# Side-chain swaps in an antibody Fv against an SpnB-like domain

The target is an SpnB-like Rossmann fold domain-containing protein from Actinoplanes sp. DH11.

Target sequence: LYEVQLLPAAAVEPIGDVDLVEVGGDPDVHVATSVVLARLQEALLTDRRLVVVTRGEDLALAAVRGLVRSAQSEHPGRFVLVDT

Starting Fv, with heavy (HC) and light (LC) chains each numbered sequentially: VH: EVQLVESGPALVKPTQTLTLTCSFSGFSLDTSAYELSWIRQPPGKALEWLALIDAAPGVKYITYSSSLKTRLTISKDTSKSQVVLTMTNMDPVDTATYYCARNIFGYGGMISFYDLWGRGTLVTVSS VL: QPVLTQPPSASGTPGQRVTISCSGSSSNMEKTYISWYQQVPGTAPKLLIYGNNKRPSGVPDRFSGSKSATSASLAISGLQSEDEADYYCAARDRSSGDRVVFGGGTKLTVL

A model of the two together, with the target as the first chain:
Amino acid sequence: LYEVQLLPAAAVEPIGDVDLVEVGGDPDVHVATSVVLARLQEALLTDRRLVVVTRGEDLALAAVRGLVRSAQSEHPGRFVLVDT
Amino acid sequence: EVQLVESGPALVKPTQTLTLTCSFSGFSLDTSAYELSWIRQPPGKALEWLALIDAAPGVKYITYSSSLKTRLTISKDTSKSQVVLTMTNMDPVDTATYYCARNIFGYGGMISFYDLWGRGTLVTVSS
Amino acid sequence: QPVLTQPPSASGTPGQRVTISCSGSSSNMEKTYISWYQQVPGTAPKLLIYGNNKRPSGVPDRFSGSKSATSASLAISGLQSEDEADYYCAARDRSSGDRVVFGGGTKLTVL
Repeated sequence: LYEVQLLPAAAVEPIGDVDLVEVGGDPDVHVATSVVLARLQEALLTDRRLVVVTRGEDLALAAVRGLVRSAQSEHPGRFVLVDT
Repeated sequence: EVQLVESGPALVKPTQTLTLTCSFSGFSLDTSAYELSWIRQPPGKALEWLALIDAAPGVKYITYSSSLKTRLTISKDTSKSQVVLTMTNMDPVDTATYYCARNIFGYGGMISFYDLWGRGTLVTVSS
Repeated sequence: QPVLTQPPSASGTPGQRVTISCSGSSSNMEKTYISWYQQVPGTAPKLLIYGNNKRPSGVPDRFSGSKSATSASLAISGLQSEDEADYYCAARDRSSGDRVVFGGGTKLTVL
């Protein structure tokens, strides 16, 4: 099991508030990716950062992690992925 | 039939914790980003948004009113089709009708609106 | 965070056209879609307009909405006595604080 510790608030200097979305429990892949995509898109309309926490190892969660990593590459500093 | 039904106590004493339940039925969470919100309205006053929660199973996304967030907790049990709001340290100024409402939230939230409201439940905080 | 300002009251006579304004206090209004709700006294709010100018099924076409960069407007043509109600605008605020903001409401009186 991978455990990633969230950065301390001082190490992540947010300009605005931080939002959190957690995904776990054996989700339907289409539901999970659609919801996370909507949250990533909304965060880009704001100065808020979004932390995405995935809990588990199934394919839906791997898809969510891939989506978030793609978003991180496109928008540096806007998203944090925590894989647990 | 698509509906939202609020339940909880009609009368609460000051300092007590209010617990409200929203039971929802008749709609699927499979393709749309729905959020459920609690919204209150003191008698004769404006609507005030309190909190929202993503309704999708396996997803936890929650936001709270900034002025009330230390007093609010929102949670869900999607197997029971229920969303629960708790509000601590009730005060007479919290007397209001409390509504549960469904928000349709599409791609990136560009269009967001409440298409379904419960009938509301009046909560009176005694003095 | 943005505040949505509405006039506290409005009035008209049957058959007239009435408009109700909803103005934002920040430039975020440009990026926001407005919805409007009708609340007949003693009842829950009902969706009237979404996406600035769209009517859901069952809302008469005498209700219309429009939006500019900093304000939105609800128009009611052919005013009828049953239009006497409170009207609220709302927006999703993404900049900070409260995610959803309602206007203060406008009490419409039909004379």

All structures and binding outcomes here are computed predictions, not measurements.

## HC and LC loops along the target's strand and helix

Trial 1. HC V59 packs against target V35, while LC R99 forms salt bridges with target D19 and E42 near the like-charged R48. Will V to I at HC position 59 and R to P at LC position 99 strengthen predicted binding?

Result: Yes, the modelled binding is stronger, and this becomes the template. HC I59 reaches target V23 and A32. LC P99 makes no steady contact, but LC R94 takes over the bridge to target D19. Deeper hydrophobic packing may help, though neither swap is isolated.

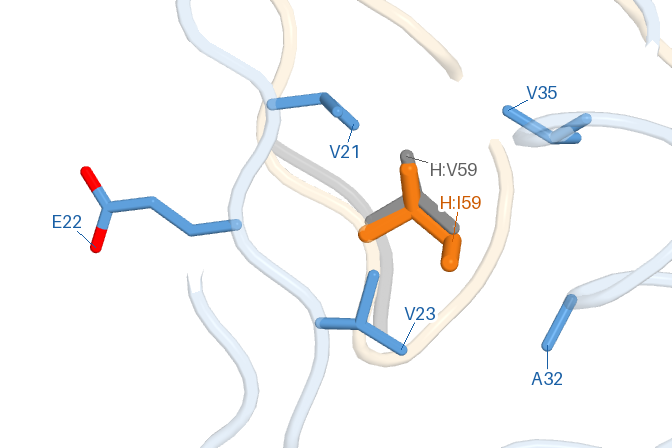
HC V to I at position 59 near target V23, A32 and V35, with the old side chain gray, the new orange and target residues blue. In every panel, a dashed line is a polar contact in that particular model; only those that persist from model to model count as bonds in the text.

Trial 2. HC D54 pairs with target R39, HC I59 contacts V23 and A32, HC G109 grazes E42, and LC R94 bridges to D19. I need predicted binding at least as good as the template's. Do HC D to T at 54, I to T at 59 and G to S at 109, plus LC R to S at 94, clear that bar?

Result: No, the prediction falls far short. Both salt bridges disappear, and HC T59 packs only against target V35. The short polar replacements probably sacrifice both charge pairing and hydrophobic reach.

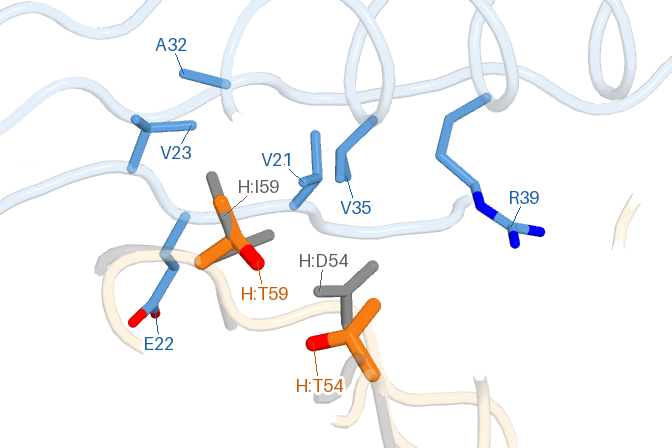
HC I to T at 59 and D to T at 54, near target V23, V35 and R39.

Trial 3. Neither HC N103 nor HC I104 steadily contacts the target. Are N to R at 103 and I to S at 104 deleterious to predicted binding?

Result: No; they are predicted to be advantageous, and both enter the template. The pose shifts, and HC R103 pairs with target E42 despite the nearby positive R39, while HC S104 makes no steady contact. The added bridge plausibly outweighs the one lost between HC D54 and target R39.

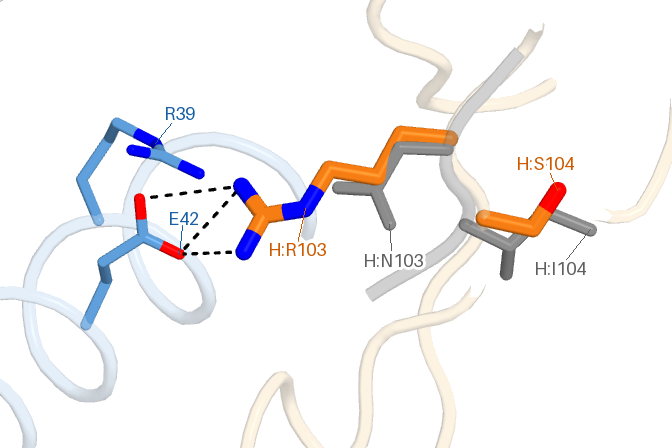
HC N to R at 103 and I to S at 104 near target R39 and E42, with the old binder laid onto the new pose.

Trial 4. HC A33 rests on target S34 and V35, and LC G97 brushes target T46 and R48. Will HC A to V at 33 and LC G to S at 97 tighten modelled binding?

Result: No, predicted binding is about as strong, so the template stays. HC V33 keeps target S34 and LC S97 remains peripheral, suggesting that these small enlargements are tolerated.

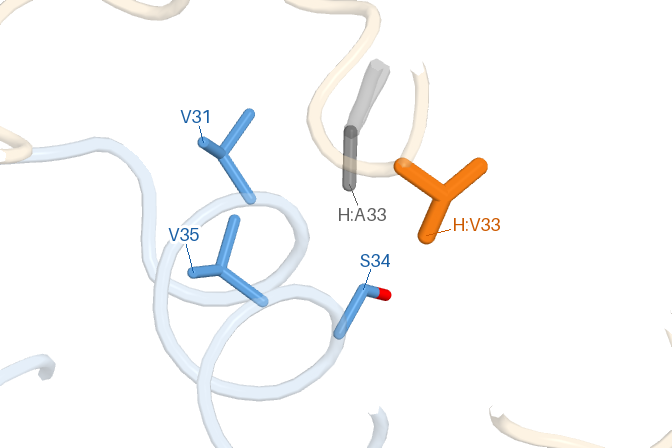
HC A to V at 33 beside target V31, S34 and V35.

Trial 5. HC T31 skims target V31, while LC R92 bridges to target E42 and lies against L45 and T46. Do HC T to D at 31 and LC R to K at 92 at least match the template's predicted binding?

Result: No, the prediction falls short. LC K92 keeps the same partners and HC D31 stays marginal, so their contacts do not explain the decline.

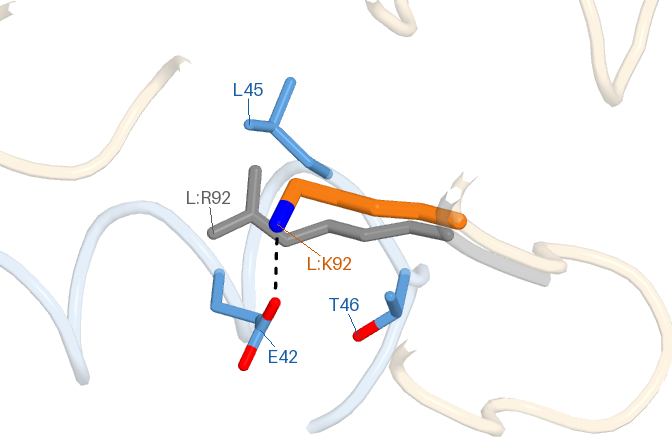
LC R to K at 92 near target E42, L45 and T46.

Trial 6. In the HC, A33 contacts target S34 and V35, E35 pairs with target R39, K60 hydrogen-bonds backbone to backbone with target E22, and R103 pairs with target E42. Are A to V at 33, E to D at 35, K to D at 60 and R to L at 103 deleterious to modelled binding?

Result: Yes, severely so in the prediction, which yields no reliable pose. Leucine cannot pair with target E42, making it a suspect, but no new contacts can be read.

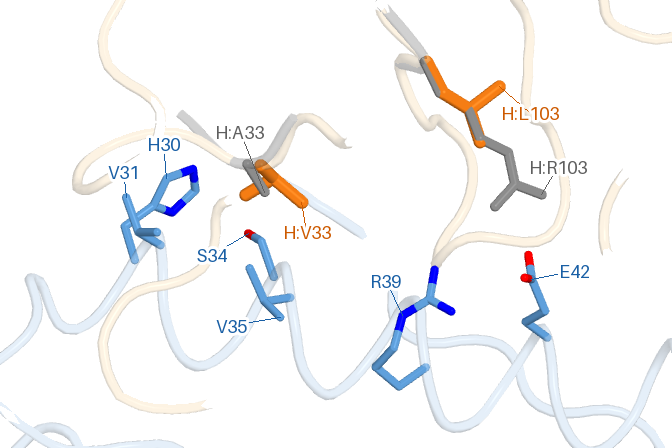
HC A to V at 33 and R to L at 103 near target S34, V35, R39 and E42, with the variant laid onto the earlier pose.

## HC loops facing target V23, V31 and the helix middle

Trial 7. HC L29 grazes target V31, and HC I59 sits against target V23 and V35. Will L to E at 29 and I to L at 59 strengthen predicted engagement?

Result: No, it is predicted to be weaker. HC L59 keeps both partners and adds target A32, while HC E29 remains marginal. Leucine's shape or the change at 29 could be responsible; the contacts do not settle it.

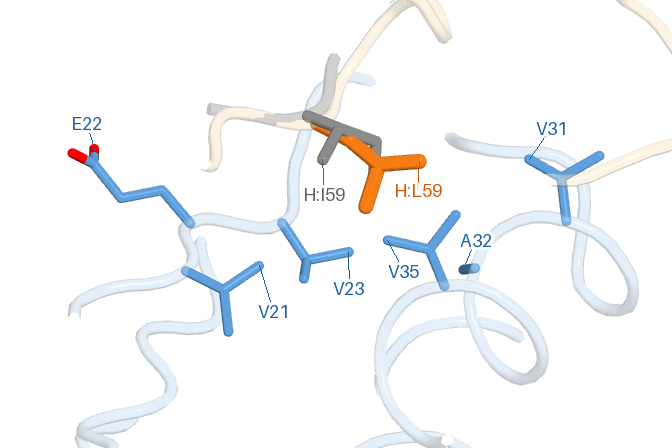
HC I to L at 59 among target V23, A32 and V35.

Trial 8. HC I59 spans target V23 and V35, and HC G109 lightly touches target A38, Q41 and L45. Do I to V at 59 and G to E at 109 keep predicted binding at or above the template's?

Result: No, the prediction falls far short. HC V59 loses target V23, and HC E109 finds no steady partner. Shorter reach may hurt, as may giving up glycine's small size and flexibility.

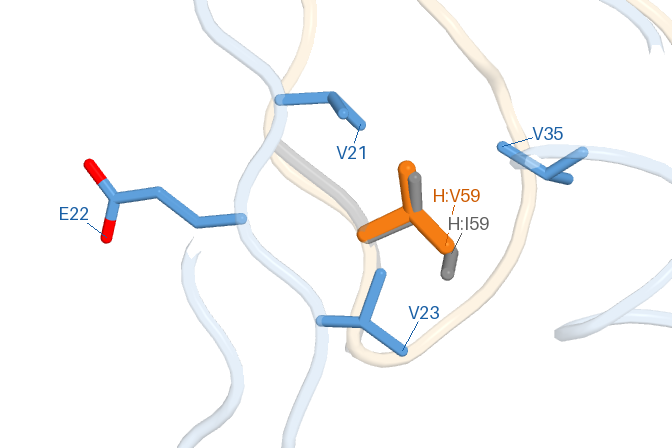
HC I to V at 59 near target V23 and V35.

Trial 9. HC L29 brushes target V31, and HC R103 bridges to target E42. Are L to I at 29 and R to K at 103 deleterious to computed binding?

Result: Yes, they are predicted to be deleterious. HC K103 retains the bridge and HC I29 stays peripheral, but HC Y61 loses a hydrogen bond to target R39. Arginine's broader hydrogen-bonding head may matter, although position 29 also changes.

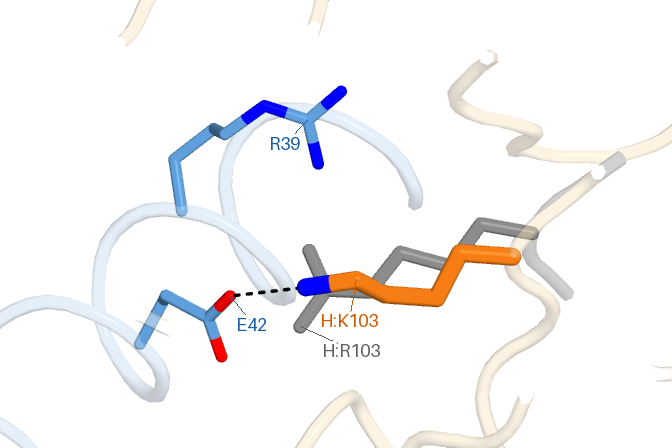
HC R to K at 103 beside target R39 and E42.

Trial 10. HC L29 only skims target V31, as HC G109 does A38, Q41 and L45, LC D98 does T46, and LC P99 does E42. Will HC L to T at 29 and G to R at 109, with LC D to S at 98 and P to A at 99, strengthen predicted binding?

Result: No, modelled binding is much weaker. HC R109 contacts target A38 and bridges to E42 near the positive R39, while the other three make no steady contact. The pose shifts and HC A33 loses its packing, suggesting that the new bridge comes at the expense of fit.

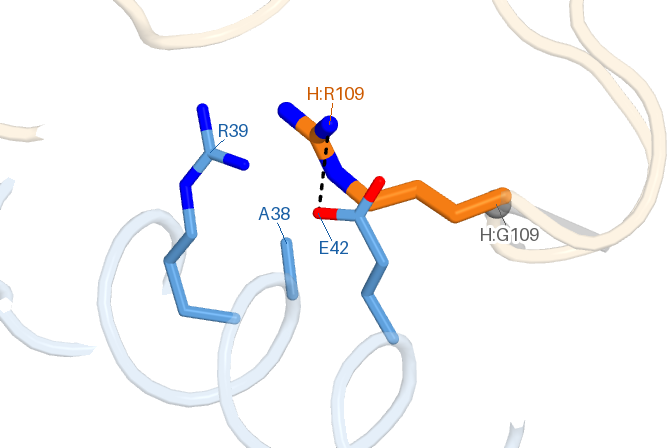
HC G to R at 109 near target A38, R39 and E42, with the old binder laid onto the new pose.

Trial 11. HC D30 grazes target D28 and V31, HC I59 contacts V23 and V35, HC G108 brushes L37, A38 and Q41, and LC R94 pairs with D47. Can HC D to T at 30, I to A at 59 and G to R at 108, plus LC R to K at 94, meet the template's predicted standard?

Result: No, the prediction falls short. HC R108 gains packing with target L37 and a backbone hydrogen bond to Q41, and HC T30 stays marginal. HC A59 hardly reaches its partners and LC K94 loses the salt bridge, probably outweighing those gains.

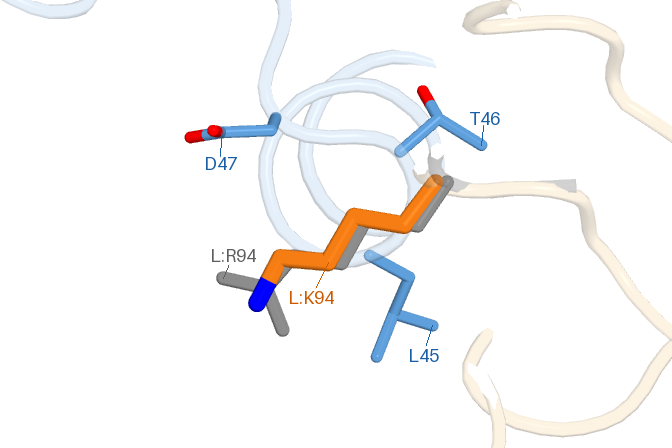
LC R to K at 94 near target L45, T46 and D47.

## The HC around target R39 and the neighboring strand

Trial 12. In the HC, S32 skims target V31, A33 contacts target S34 and V35, E35 pairs with target R39, and Y107 has no steady partner. Are S to D at 32, A to V at 33, E to D at 35 and Y to I at 107 deleterious to predicted binding?

Result: No; they are predicted to be advantageous, and all four join the template. HC V33 and D35 keep the same partners, while HC D32 and I107 make no steady contact. HC D54 regains its bridge to target R39, and HC Y61 moves its hydrogen bond to target E42. The shorter acid may let this charged cluster settle better, but no swap is isolated.

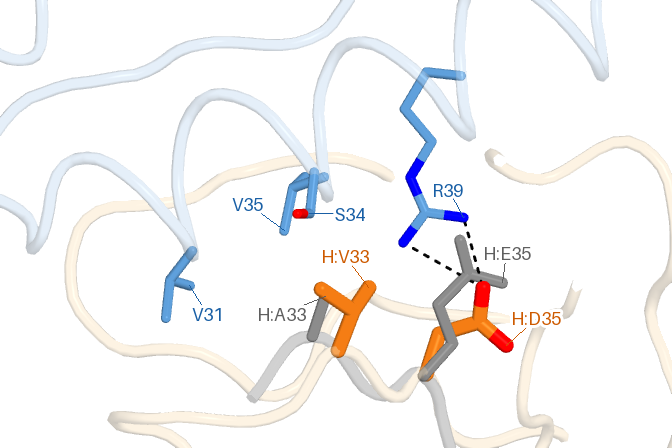
HC A to V at 33 and E to D at 35 near target S34, V35 and R39.

Trial 13. HC V33 contacts target S34 and V35, HC I59 contacts V23 and V35, HC S104 has no steady partner, and LC P99 rests on E42. Will HC V to A at 33, I to V at 59 and S to I at 104, plus LC P to R at 99, strengthen modelled binding?

Result: No, predicted binding is much weaker. LC R99 bridges to target D19 and E42 but approaches R48, and HC I104 has no steady partner. HC A33 loses its packing and HC V59 loses target V23, which the extra bridges apparently cannot offset.

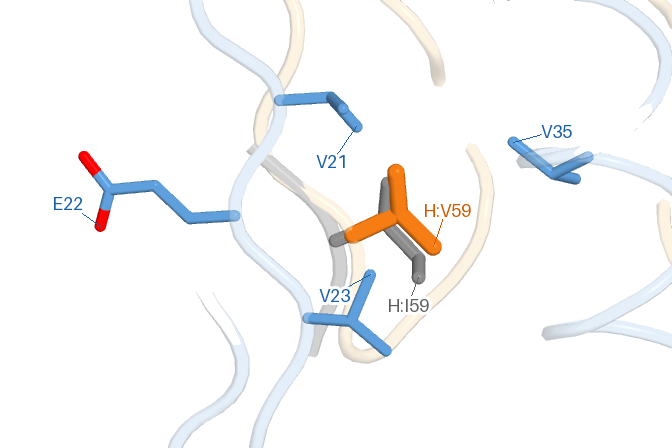
HC I to V at 59 near target V23 and V35.

Trial 14. HC Y34 grazes target R39, and HC G108 brushes target L37, A38 and Q41. I need at least the template's predicted binding. Do Y to G at 34 and G to F at 108 deliver it?

Result: No, the prediction falls far short. HC F108 packs against target L37 and HC G34 remains marginal, but HC Y61 loses its bond to target E42. Removing one ring and adding another may distort the loops.

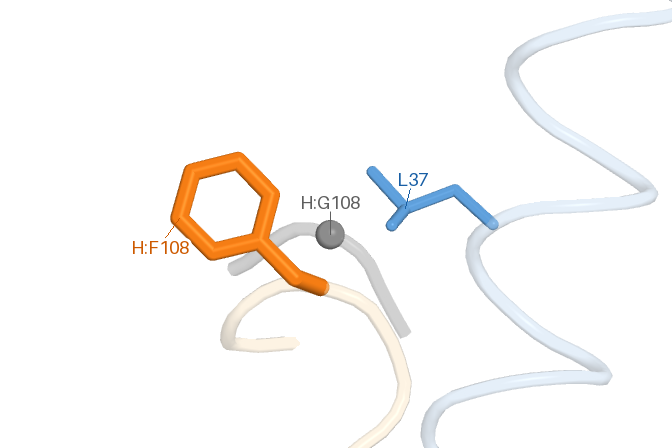
HC G to F at 108 beside target L37.

Trial 15. HC D30 skims target D28 and V31, while HC Y61 lies against target V21 and R39 and hydrogen-bonds to E42. Are D to T at 30 and Y to E at 61 deleterious to computed binding?

Result: Yes, severely so in the prediction, with no trustworthy pose. HC T30 allowed a pose in trial 11, so suspicion falls on HC E61, which removes aromatic packing and puts an acid near target D19 and E42.

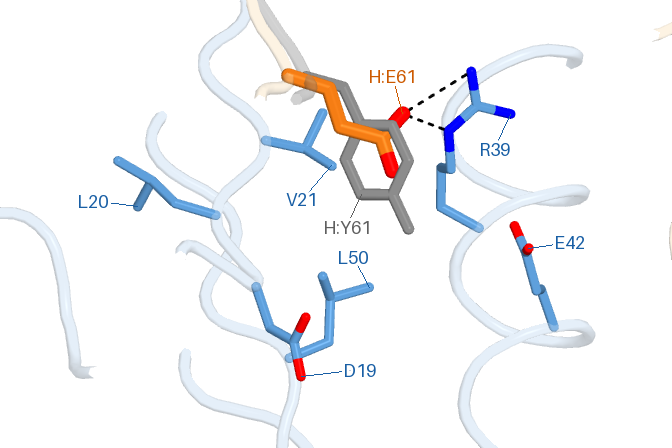
HC Y to E at 61 near target D19, V21, R39 and E42.

Trial 16. HC K60 packs against target E22 and hydrogen-bonds to it backbone to backbone, while LC D93 grazes target T46. Will HC K to D at 60 and LC D to S at 93 strengthen predicted binding?

Result: No, it is predicted to be about as strong, and the template stays. HC D60 keeps the backbone bond, and its new bridge to target R55 may offset repulsion from E22. LC S93 stays peripheral, and LC R94 loses its bridge to target D47.

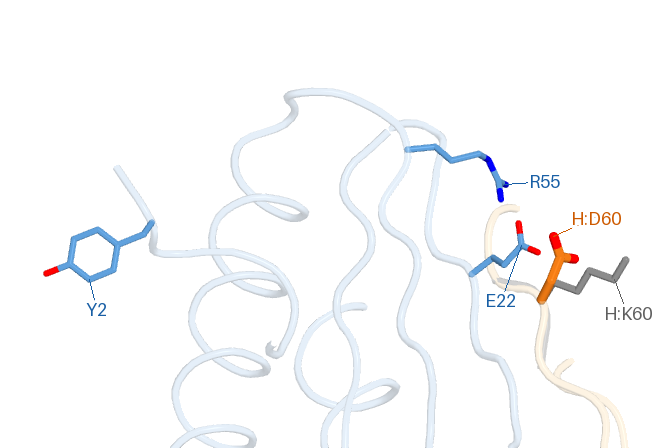
HC K to D at 60 near target E22 and R55.

## The whole interface

The best design comes from trial 12 and is predicted to bind far better than the start. It carries HC D32, V33, D35, I59, R103, S104 and I107, plus LC P99.

Final sequence: VH: EVQLVESGPALVKPTQTLTLTCSFSGFSLDTDVYDLSWIRQPPGKALEWLALIDAAPGIKYITYSSSLKTRLTISKDTSKSQVVLTMTNMDPVDTATYYCARRSFGIGGMISFYDLWGRGTLVTVSS VL: QPVLTQPPSASGTPGQRVTISCSGSSSNMEKTYISWYQQVPGTAPKLLIYGNNKRPSGVPDRFSGSKSATSASLAISGLQSEDEADYYCAARDRSSGDPVVFGGGTKLTVL

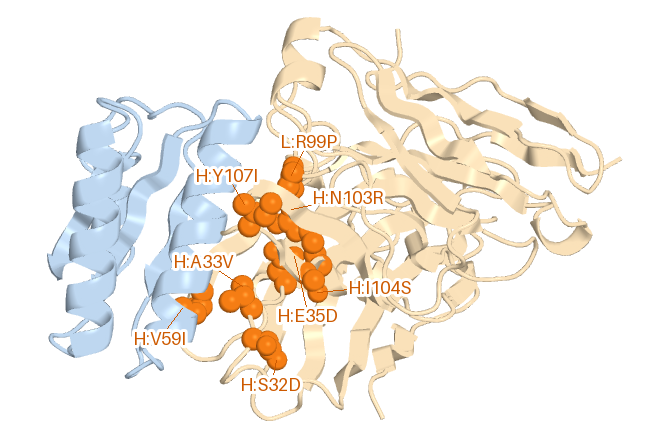
The final complex, with the target pale blue, the binder pale orange and side chains that differ from the start as orange spheres.

Because swaps come in groups, individual preferences are inferences. The predictions favor matching the helix's charges: aspartates at HC 35 and 54 for target R39, arginines at HC 103 and LC 92 for target E42, and arginine at LC 94 for target D47.

Along the strand, they favor backbone bonds from HC G58 and K60 to target G24 and E22, with either lysine or aspartate tolerated at HC 60. HC 59 suits isoleucine spanning target V23 and V35, and HC 61 suits tyrosine against target V21 and R39. Nonpolar HC V33, F105 and M110 and LC P99 cover the helix.

The predictions disfavor variants that shorten HC 59, make HC 61 acidic, trade the interface arginines for lysine, or replace HC L29, G108 or G109. Extra salt bridges appear to be poor compensation for lost packing.